The target is a type II toxin-antitoxin system HicB family antitoxin from Bacteroidota.

Target sequence: MTRYLIIYEKGADGYSAYVPDLPGCTSAGATKKEVEQNIVEAIRLHIEMMIESGYPIPEANSESEMLVLA

Starting nanobody binder, numbered sequentially: ELQLVESGGGLVQAGGSLTVSCAASGRTSSIKHMGWSRQAPGKERELVAGISKKGVTFYADSVKGRFTISRDNAKNTLYLQMNSLKPEDTAMYYCAAIVLLDPDDEDGPKRGYWGQGTQVTVSG

Predicted complex (target, then binder):
């Protein structure tokens, strides 16, 4: 069971997502729900191709933290 | 069984463009993902790009912005458009397909297939 961090970014015209521990694994779309669905599919595509190609699964080493500034 | 045949490789000058393609035949209905890997002389094979049945893609950082993967599901053909080619892109390019062993179980066991490859040589 591997847990990859997903970062969502809200832009002027929609959302994008990327996965810090899987370089090149990104998604973009008009709504967050669309981007959530697409980034999950992109992660599965990436990992399943690595498995079937015999590569080790990348480590999930990223963490996130929200700093509150008053 | 599933068969993958690459074509379109060749010699191109640095800065040039080339498209390689891959025709899939046989049991193509079970294909979940397709992609490209490459192997340069004396190097390990590396994943270059992948595309899902729905058109979601990934690219290796070394080719992002220069290469475009696409697939035509009706023709069972995979493409890789390569622009701004560099000598370090010289490699044998292999088509890959990841198939579901049970087409009704998307999370079930999968199997990889590869073609024989097509040579891309970038000079200059």
């Amino acid at each position: 069971m591997t847990r990859y961090l997903i970062i969502y970014e809200k832009g002027a015209d929609g959302y994008s997502a990327y996965v810090p521990d899987l370089p090149g694994c990104t998604s973009a779309g008009a709504t967050k729900k669309e981007v959530e669905q697409n980034i999950v599919e992109a992660i599965r595509l990436h990992i399943e191709m690595m498995i079937e190609s015999g590569y080790p699964i990348p480590e999930a080493n990223s963490e996130s933290e929200m700093l509150v500034l008053a | 069984e599933l068969q993958l045949v690459e074509s379109g490789g060749g010699l191109v000058q640095a800065g040039g463009s080339l498209t390689v393609s891959c025709a899939a035949s046989g049991r193509t209905s079970s294909i979940k993902h397709m992609g490209w890997s490459r192997q340069a002389p004396g190097k390990e094979r590396e994943l270059v790009a992948g595309i899902s049945k729905k058109g979601v893609t990934f690219y290796a950082d070394s080719v992002k912005g220069r290469f475009t993967i696409s697939r035509d599901n009706a023709k069972n053909t995979l493409y890789l458009q390569m622009n701004s080619l560099k000598p370090e892109d010289t490699a044998m390019y292999y088509c890959a397909a990841i198939v579901l062993l049970d087409p009704d179980d998307e999370d079930g066991p999968k199997r990889g297939y590869w073609g024989q490859g097509t040579q891309v040589t970038v000079s200059g």

All structures and outcomes here were computed, not measured in an assay.

## Mutant 1: I98M+D107E

Carrying I98M+D107E, the binder was predicted to bind far worse than the starting design, which remained the running best. In CDR3, I98 had rested against target M49 and E52, and D107 had formed a salt bridge with target R44. The mutant could not be placed reliably, so no new contacts showed which edit was responsible.

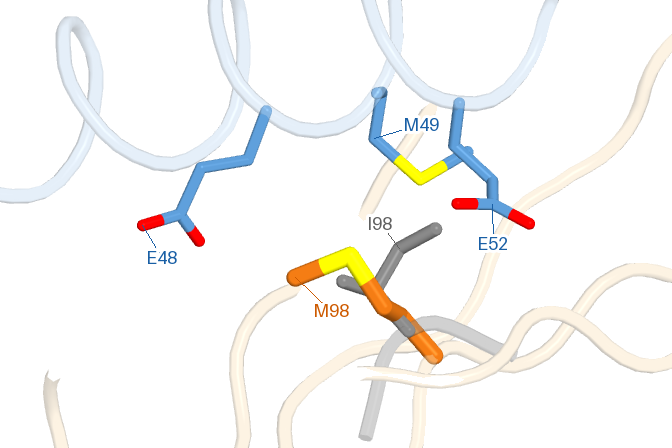
I98M near target E48, M49 and E52, with the old side chain gray, the new one orange and target residues blue. Here and below, any dashes link polar atoms that lie close in one sampled model; the discussion ignores those that don't recur across predictions.

## Mutant 2: H33Y+K110T

Following H33Y+K110T, the modelled complex was less stable. In CDR1, H33 had touched target L45 and M49 and hydrogen-bonded to E48; tyrosine reached target R44 but lost that bond and the M49 contact. In CDR3, the short, neutral threonine gave up K110's salt bridge to target E48. Losing two polar partners of one glutamate probably hurt.

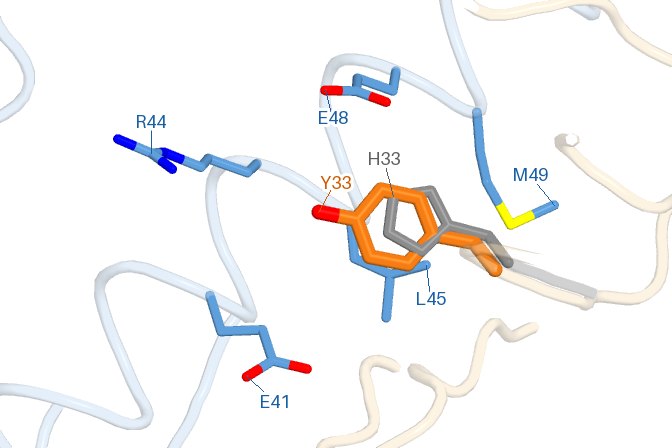
H33Y among target R44, L45, E48 and M49.

## Mutant 3: D107R

The prediction for D107R was essentially unaltered binding, and the edit was not kept. It replaced the salt bridge to target R44 with two positive charges close together, while binder Y59 gained a backbone hydrogen bond with target G24. Tolerance of a charge reversal suggested that this bridge contributed little.

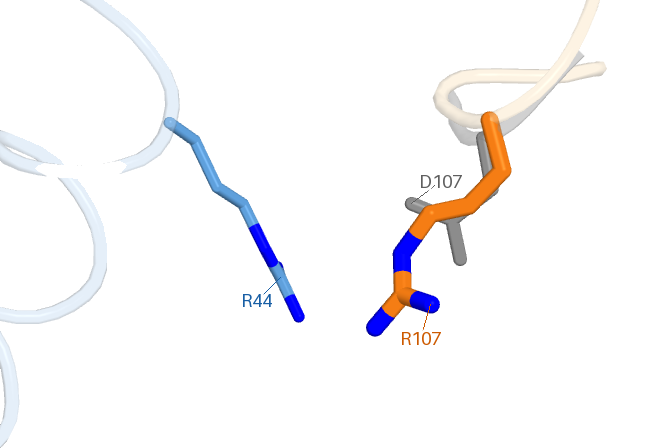
D107R beside target R44.

## Mutant 4: S52N+Y59S

The predicted interaction between the target and the S52N+Y59S mutant benefited, making it the running best. In CDR2, N52 lost serine's hydrogen bond to target E41, and S59, like the tyrosine before it, only grazed the target loop at G24. The gain may have been indirect, since binder framework residue K64 now met target G24 and hydrogen-bonded to its backbone.

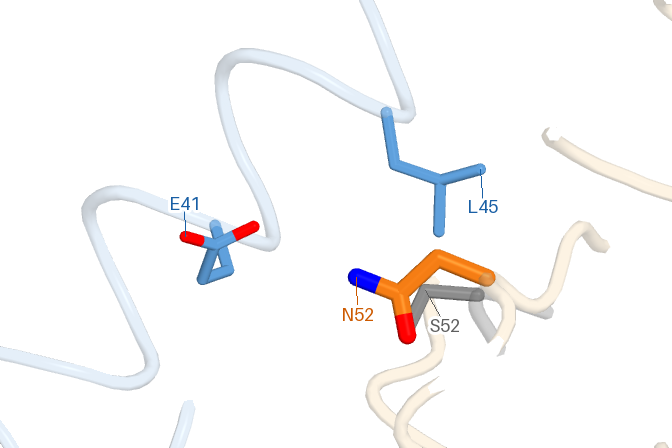
S52N near target E41 and L45.

## Mutant 5: G35Y+S59T

With G35Y+S59T, the binder was expected to bind far more weakly than the running best, and no dependable arrangement emerged. Binder G35 had lain just within reach of target M49, and binder S59 near target G24. Glycine has no side chain, so a tyrosine ring may have crowded M49, although the threonine could also have contributed.

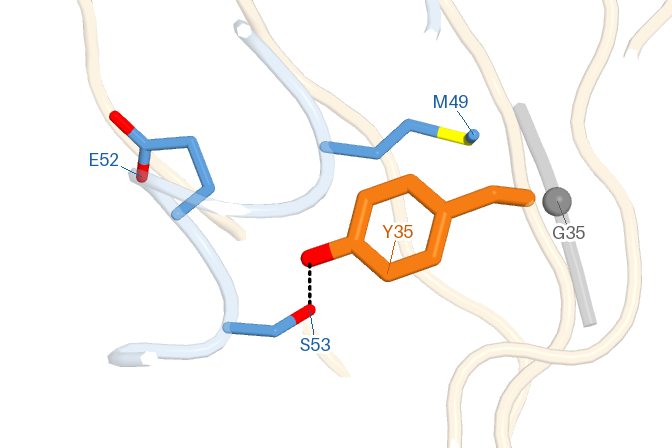
G35Y with target M49, E52 and S53.

## Mutant 6: G50F+V56R

After G50F+V56R, the computed complex was far less stable, and its geometry uncertain. In CDR2, G50 had skimmed target L45 and M49, while V56 had sat against target E41 and A42. Both replacements were much larger, and plausibly kept the binder from lying close to the target helix.

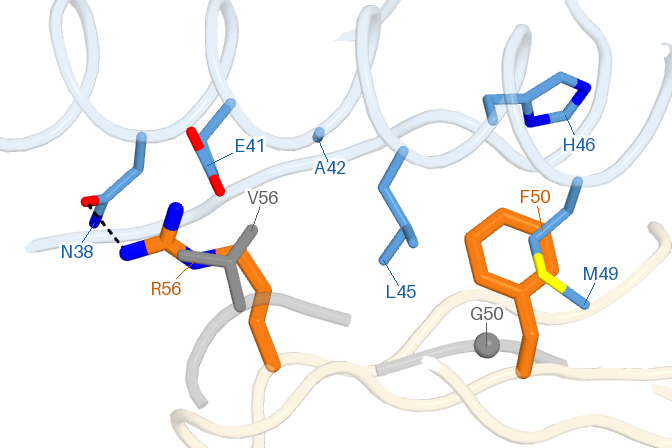
G50F and V56R facing target E41, A42, L45 and M49.

## Mutant 7: F58K+K110H

Modelling F58K+K110H gave severely impaired binding, with no trustworthy placement. Binder F58 had covered target L45, H46 and M49, a largely nonpolar patch ill suited to a charged lysine. Binder K110 had paired with target E48, a role that the shorter, mostly neutral histidine would struggle to fill. Either loss could explain the result.

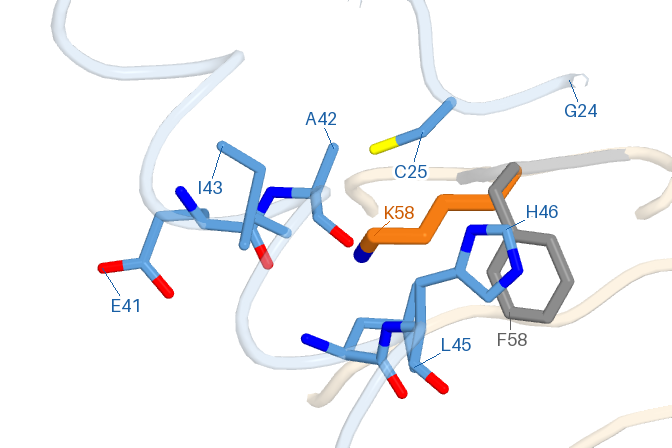
F58K, laid onto the earlier design's pose, near target A42, L45 and H46.

## Mutant 8: G35L+G112S

The target's modelled interaction with the G35L+G112S mutant suffered greatly. Binder G35 and G112 had lightly brushed target M49 and E52, respectively, and their replacements could not be located with confidence. A second bulky residue at position 35 again pointed to a lack of room, though neither was tested alone.

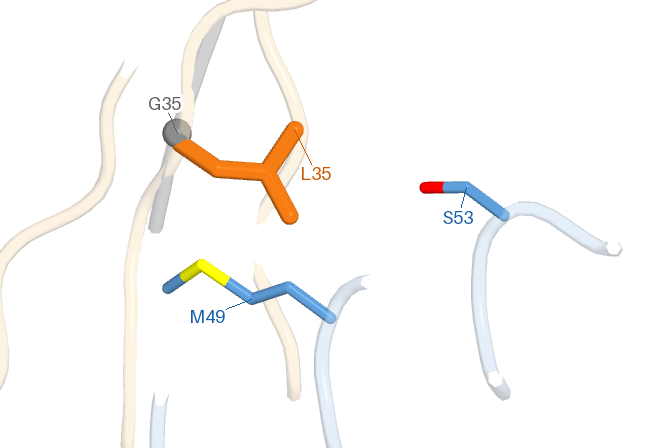
G35L near target M49 and S53.

## Mutant 9: K54N+G112Y

Carrying K54N+G112Y, the binder fell below the running best in predicted binding. Its new Y112 leaned on target E52 and hydrogen-bonded to S53. However, binder position 54 traded a salt bridge with target E41 for a hydrogen bond, and binder K64 lost its hold on target G24 and T26. These losses apparently outweighed the added contacts.

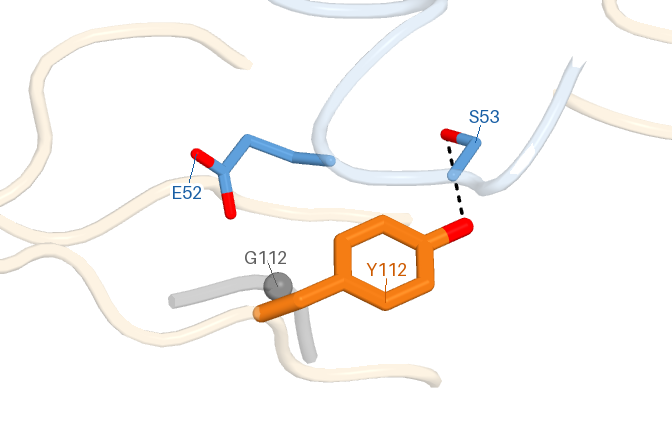
G112Y beside target E52 and S53.

## Mutant 10: H33Y+K110T

Following H33Y+K110T, now on top of S52N+Y59S, the complex was predicted to be far less stable. The edits again removed the binder histidine and lysine that engaged target E48, and this time no reliable arrangement was found. Setbacks in two backgrounds supported the value of these interactions without separating them.

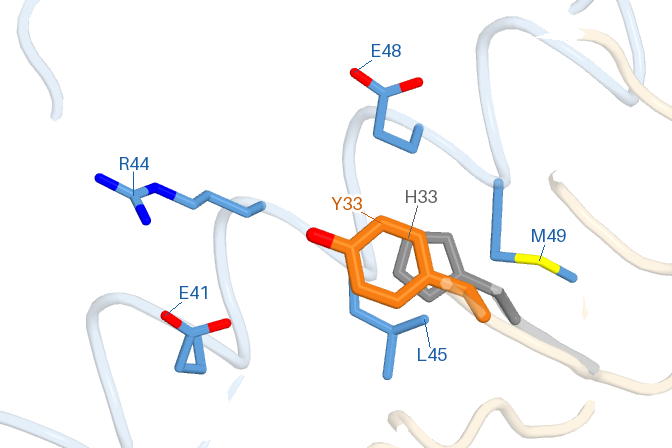
H33Y with target E41, R44, L45, E48 and M49.

## Mutant 11: H33I+F58L

The computed result for H33I+F58L was greatly impaired binding, with the binder's position unresolved. Binder H33 and F58 had both pressed rings against target L45 and M49. Isoleucine and leucine are hydrophobic, but offer neither a flat ring nor a side-chain hydrogen bond to target E48, so nonpolar character alone seemed insufficient.

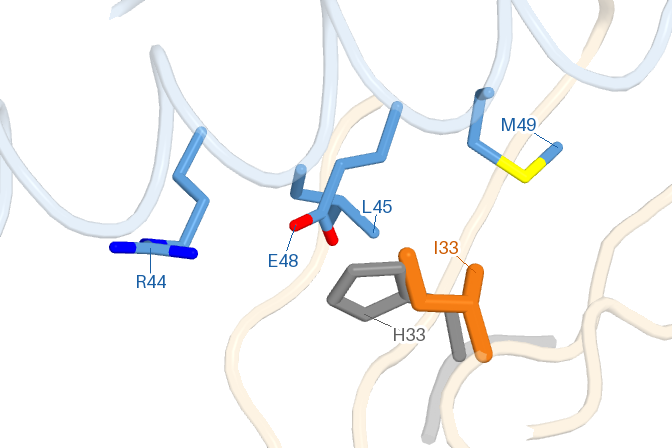
H33I among target R44, L45, E48 and M49.

## Mutant 12: S59Y+K110R

The predicted interaction of the S59Y+K110R mutant with the target suffered. Binder R110 preserved lysine's contacts, including the salt bridge to target E48, and the restored Y59 only grazed target P23 and G24. Elsewhere, binder H33 lost target M49 and binder K64 lost target G24. The latter reversed the gain in mutant 4, hinting that serine at 59 helped K64 approach the loop.

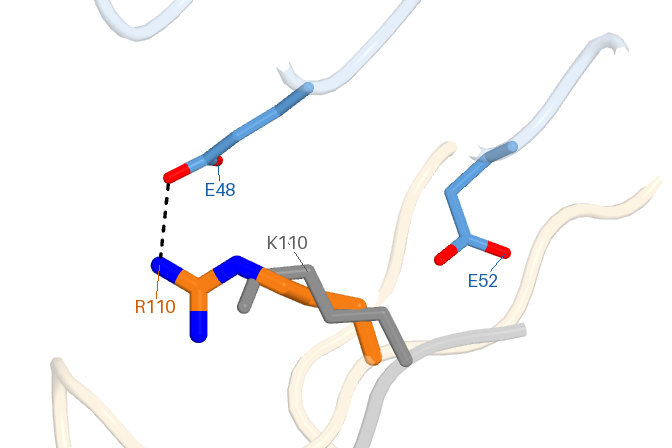
K110R near target E48 and E52.

## Mutant 13: K54R

Carrying K54R, the binder improved in predicted binding and became the running best. Arginine kept lysine's salt bridge to target E41, lay more closely against that residue and added a hydrogen bond to target N38. Its broad charged group can serve two partners at once, the likely reason this single edit helped.

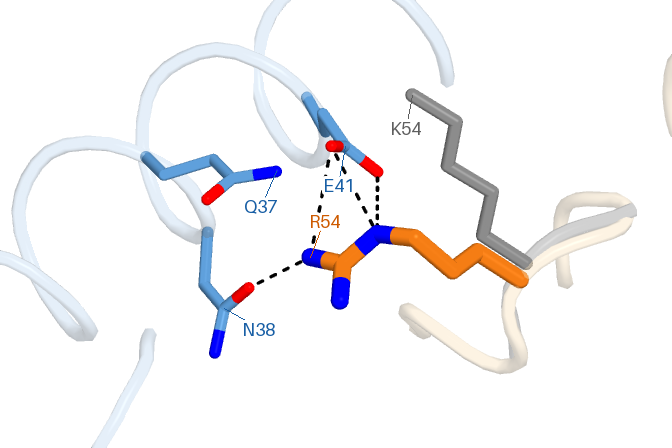
K54R with target Q37, N38 and E41.

## Mutant 14: I98W

Following I98W, the modelled complex was less stable. Tryptophan touched target M49 as well as E52, but binder H33 switched its hydrogen bond from target E48 to E52, and binder D61 and K64 lost theirs to target G24. Despite some new contacts elsewhere, the large ring seemed to shift the binder unfavorably.

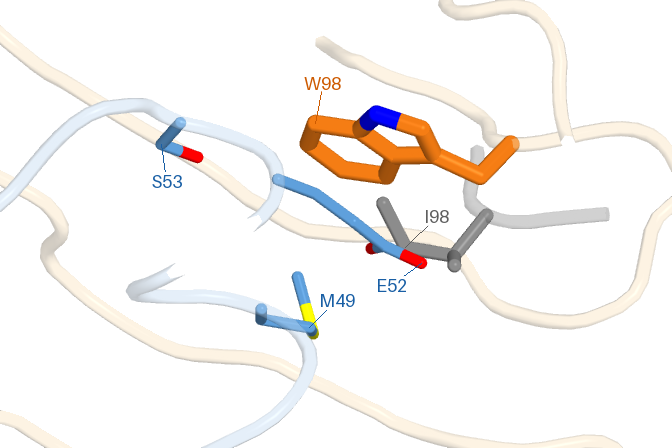
I98W near target M49, E52 and S53.

## Mutant 15: M34I+K110D

The prediction for M34I+K110D was far weaker binding. Binder position 34 made only marginal contact with target M49 before and after. At binder position 110, aspartate replaced the salt bridge to target E48 with a nearby like charge. Repulsion was the likelier cause, though an effect of M34I could not be excluded.

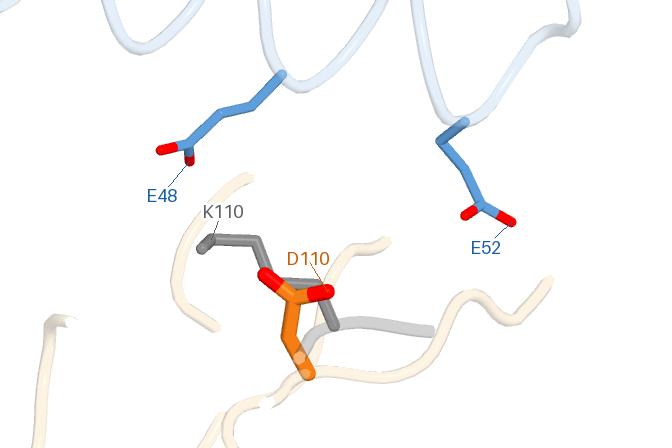
K110D beside target E48 and E52.

## Mutant 16: T57S+G112A

The computed interaction between the target and the T57S+G112A mutant benefited, and both edits were carried forward. Binder position 57 still only skimmed the target, whereas the methyl group of A112 settled against target E52. Binder framework residues S37 and R45 made new hydrogen bonds to target Y55, replacing backbone bonds from binder R45 and E46, and R45 also bonded to target S53. A snugger fit may explain the gain, but neither edit was isolated.

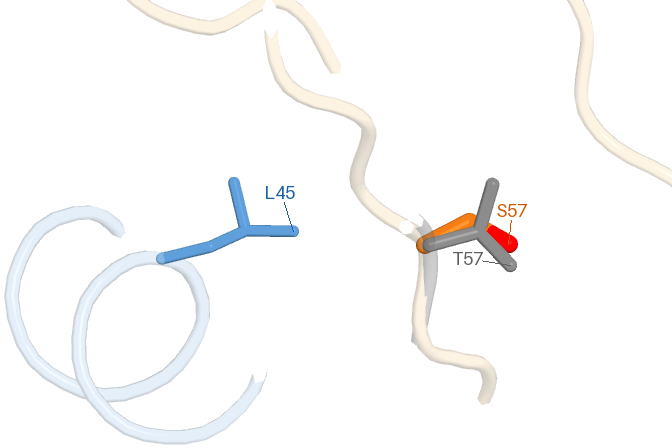
T57S near target L45.

## Mutant 17: D107E

With D107E, predicted binding was about level with the running best, so D107 stayed. The longer glutamate formed a salt bridge with target R44, which aspartate by then scarcely reached, but binder R45 lost its hydrogen bonds to target S53 and Y55. This neutral result made I98M the likelier cause in mutant 1, although the backgrounds differed.

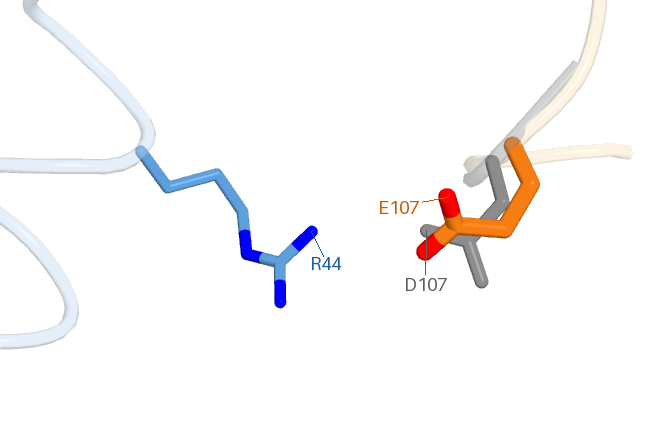
D107E beside target R44.

## What the predictions favor

The best design overall carried S52N+K54R+T57S+Y59S+G112A. It had a confidently modelled interface and was predicted to bind far better than the start.

Final sequence: ELQLVESGGGLVQAGGSLTVSCAASGRTSSIKHMGWSRQAPGKERELVAGINKRGVSFSADSVKGRFTISRDNAKNTLYLQMNSLKPEDTAMYYCAAIVLLDPDDEDGPKRAYWGQGTQVTVSG

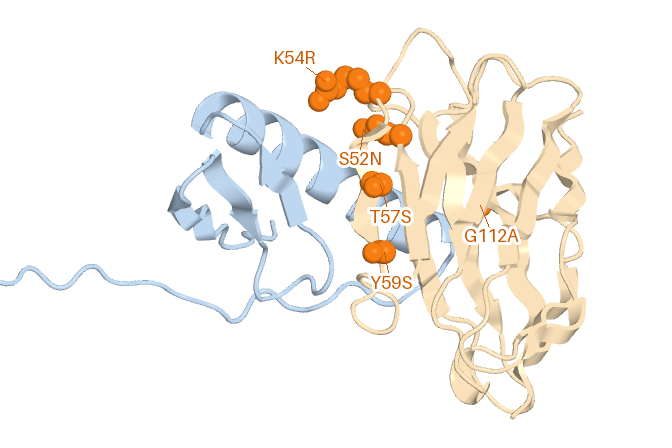
The whole final complex, with the target pale blue, the binder pale orange and side chains that differ from the start as orange spheres.

The predictions favor a binder that covers target L45 and M49 with rings, here H33 and F58, flanked by the moderately sized nonpolar L47, V56 and I98. The target's neighboring glutamates call for positive charges and hydrogen-bond donors: binder K32, H33 and K110 for target E48, and binder N52 and R54 for target E41. Arginine at 54 was the only improvement traced to a single edit.

At the edges, the favored design uses framework D61 and K64 to hold the target loop around G24, and framework S37, R45 and W114 to hold target S53 and Y55. Small side chains at binder positions 57, 59 and 112 accompanied this fit, while position 107 tolerated either charge.

The predictions argue against tryptophan at binder position 98 and, on the weaker evidence of paired edits, against bulk at 35, 50 or 56, loss of the rings at 33 and 58, and replacement of K110, especially by an acid.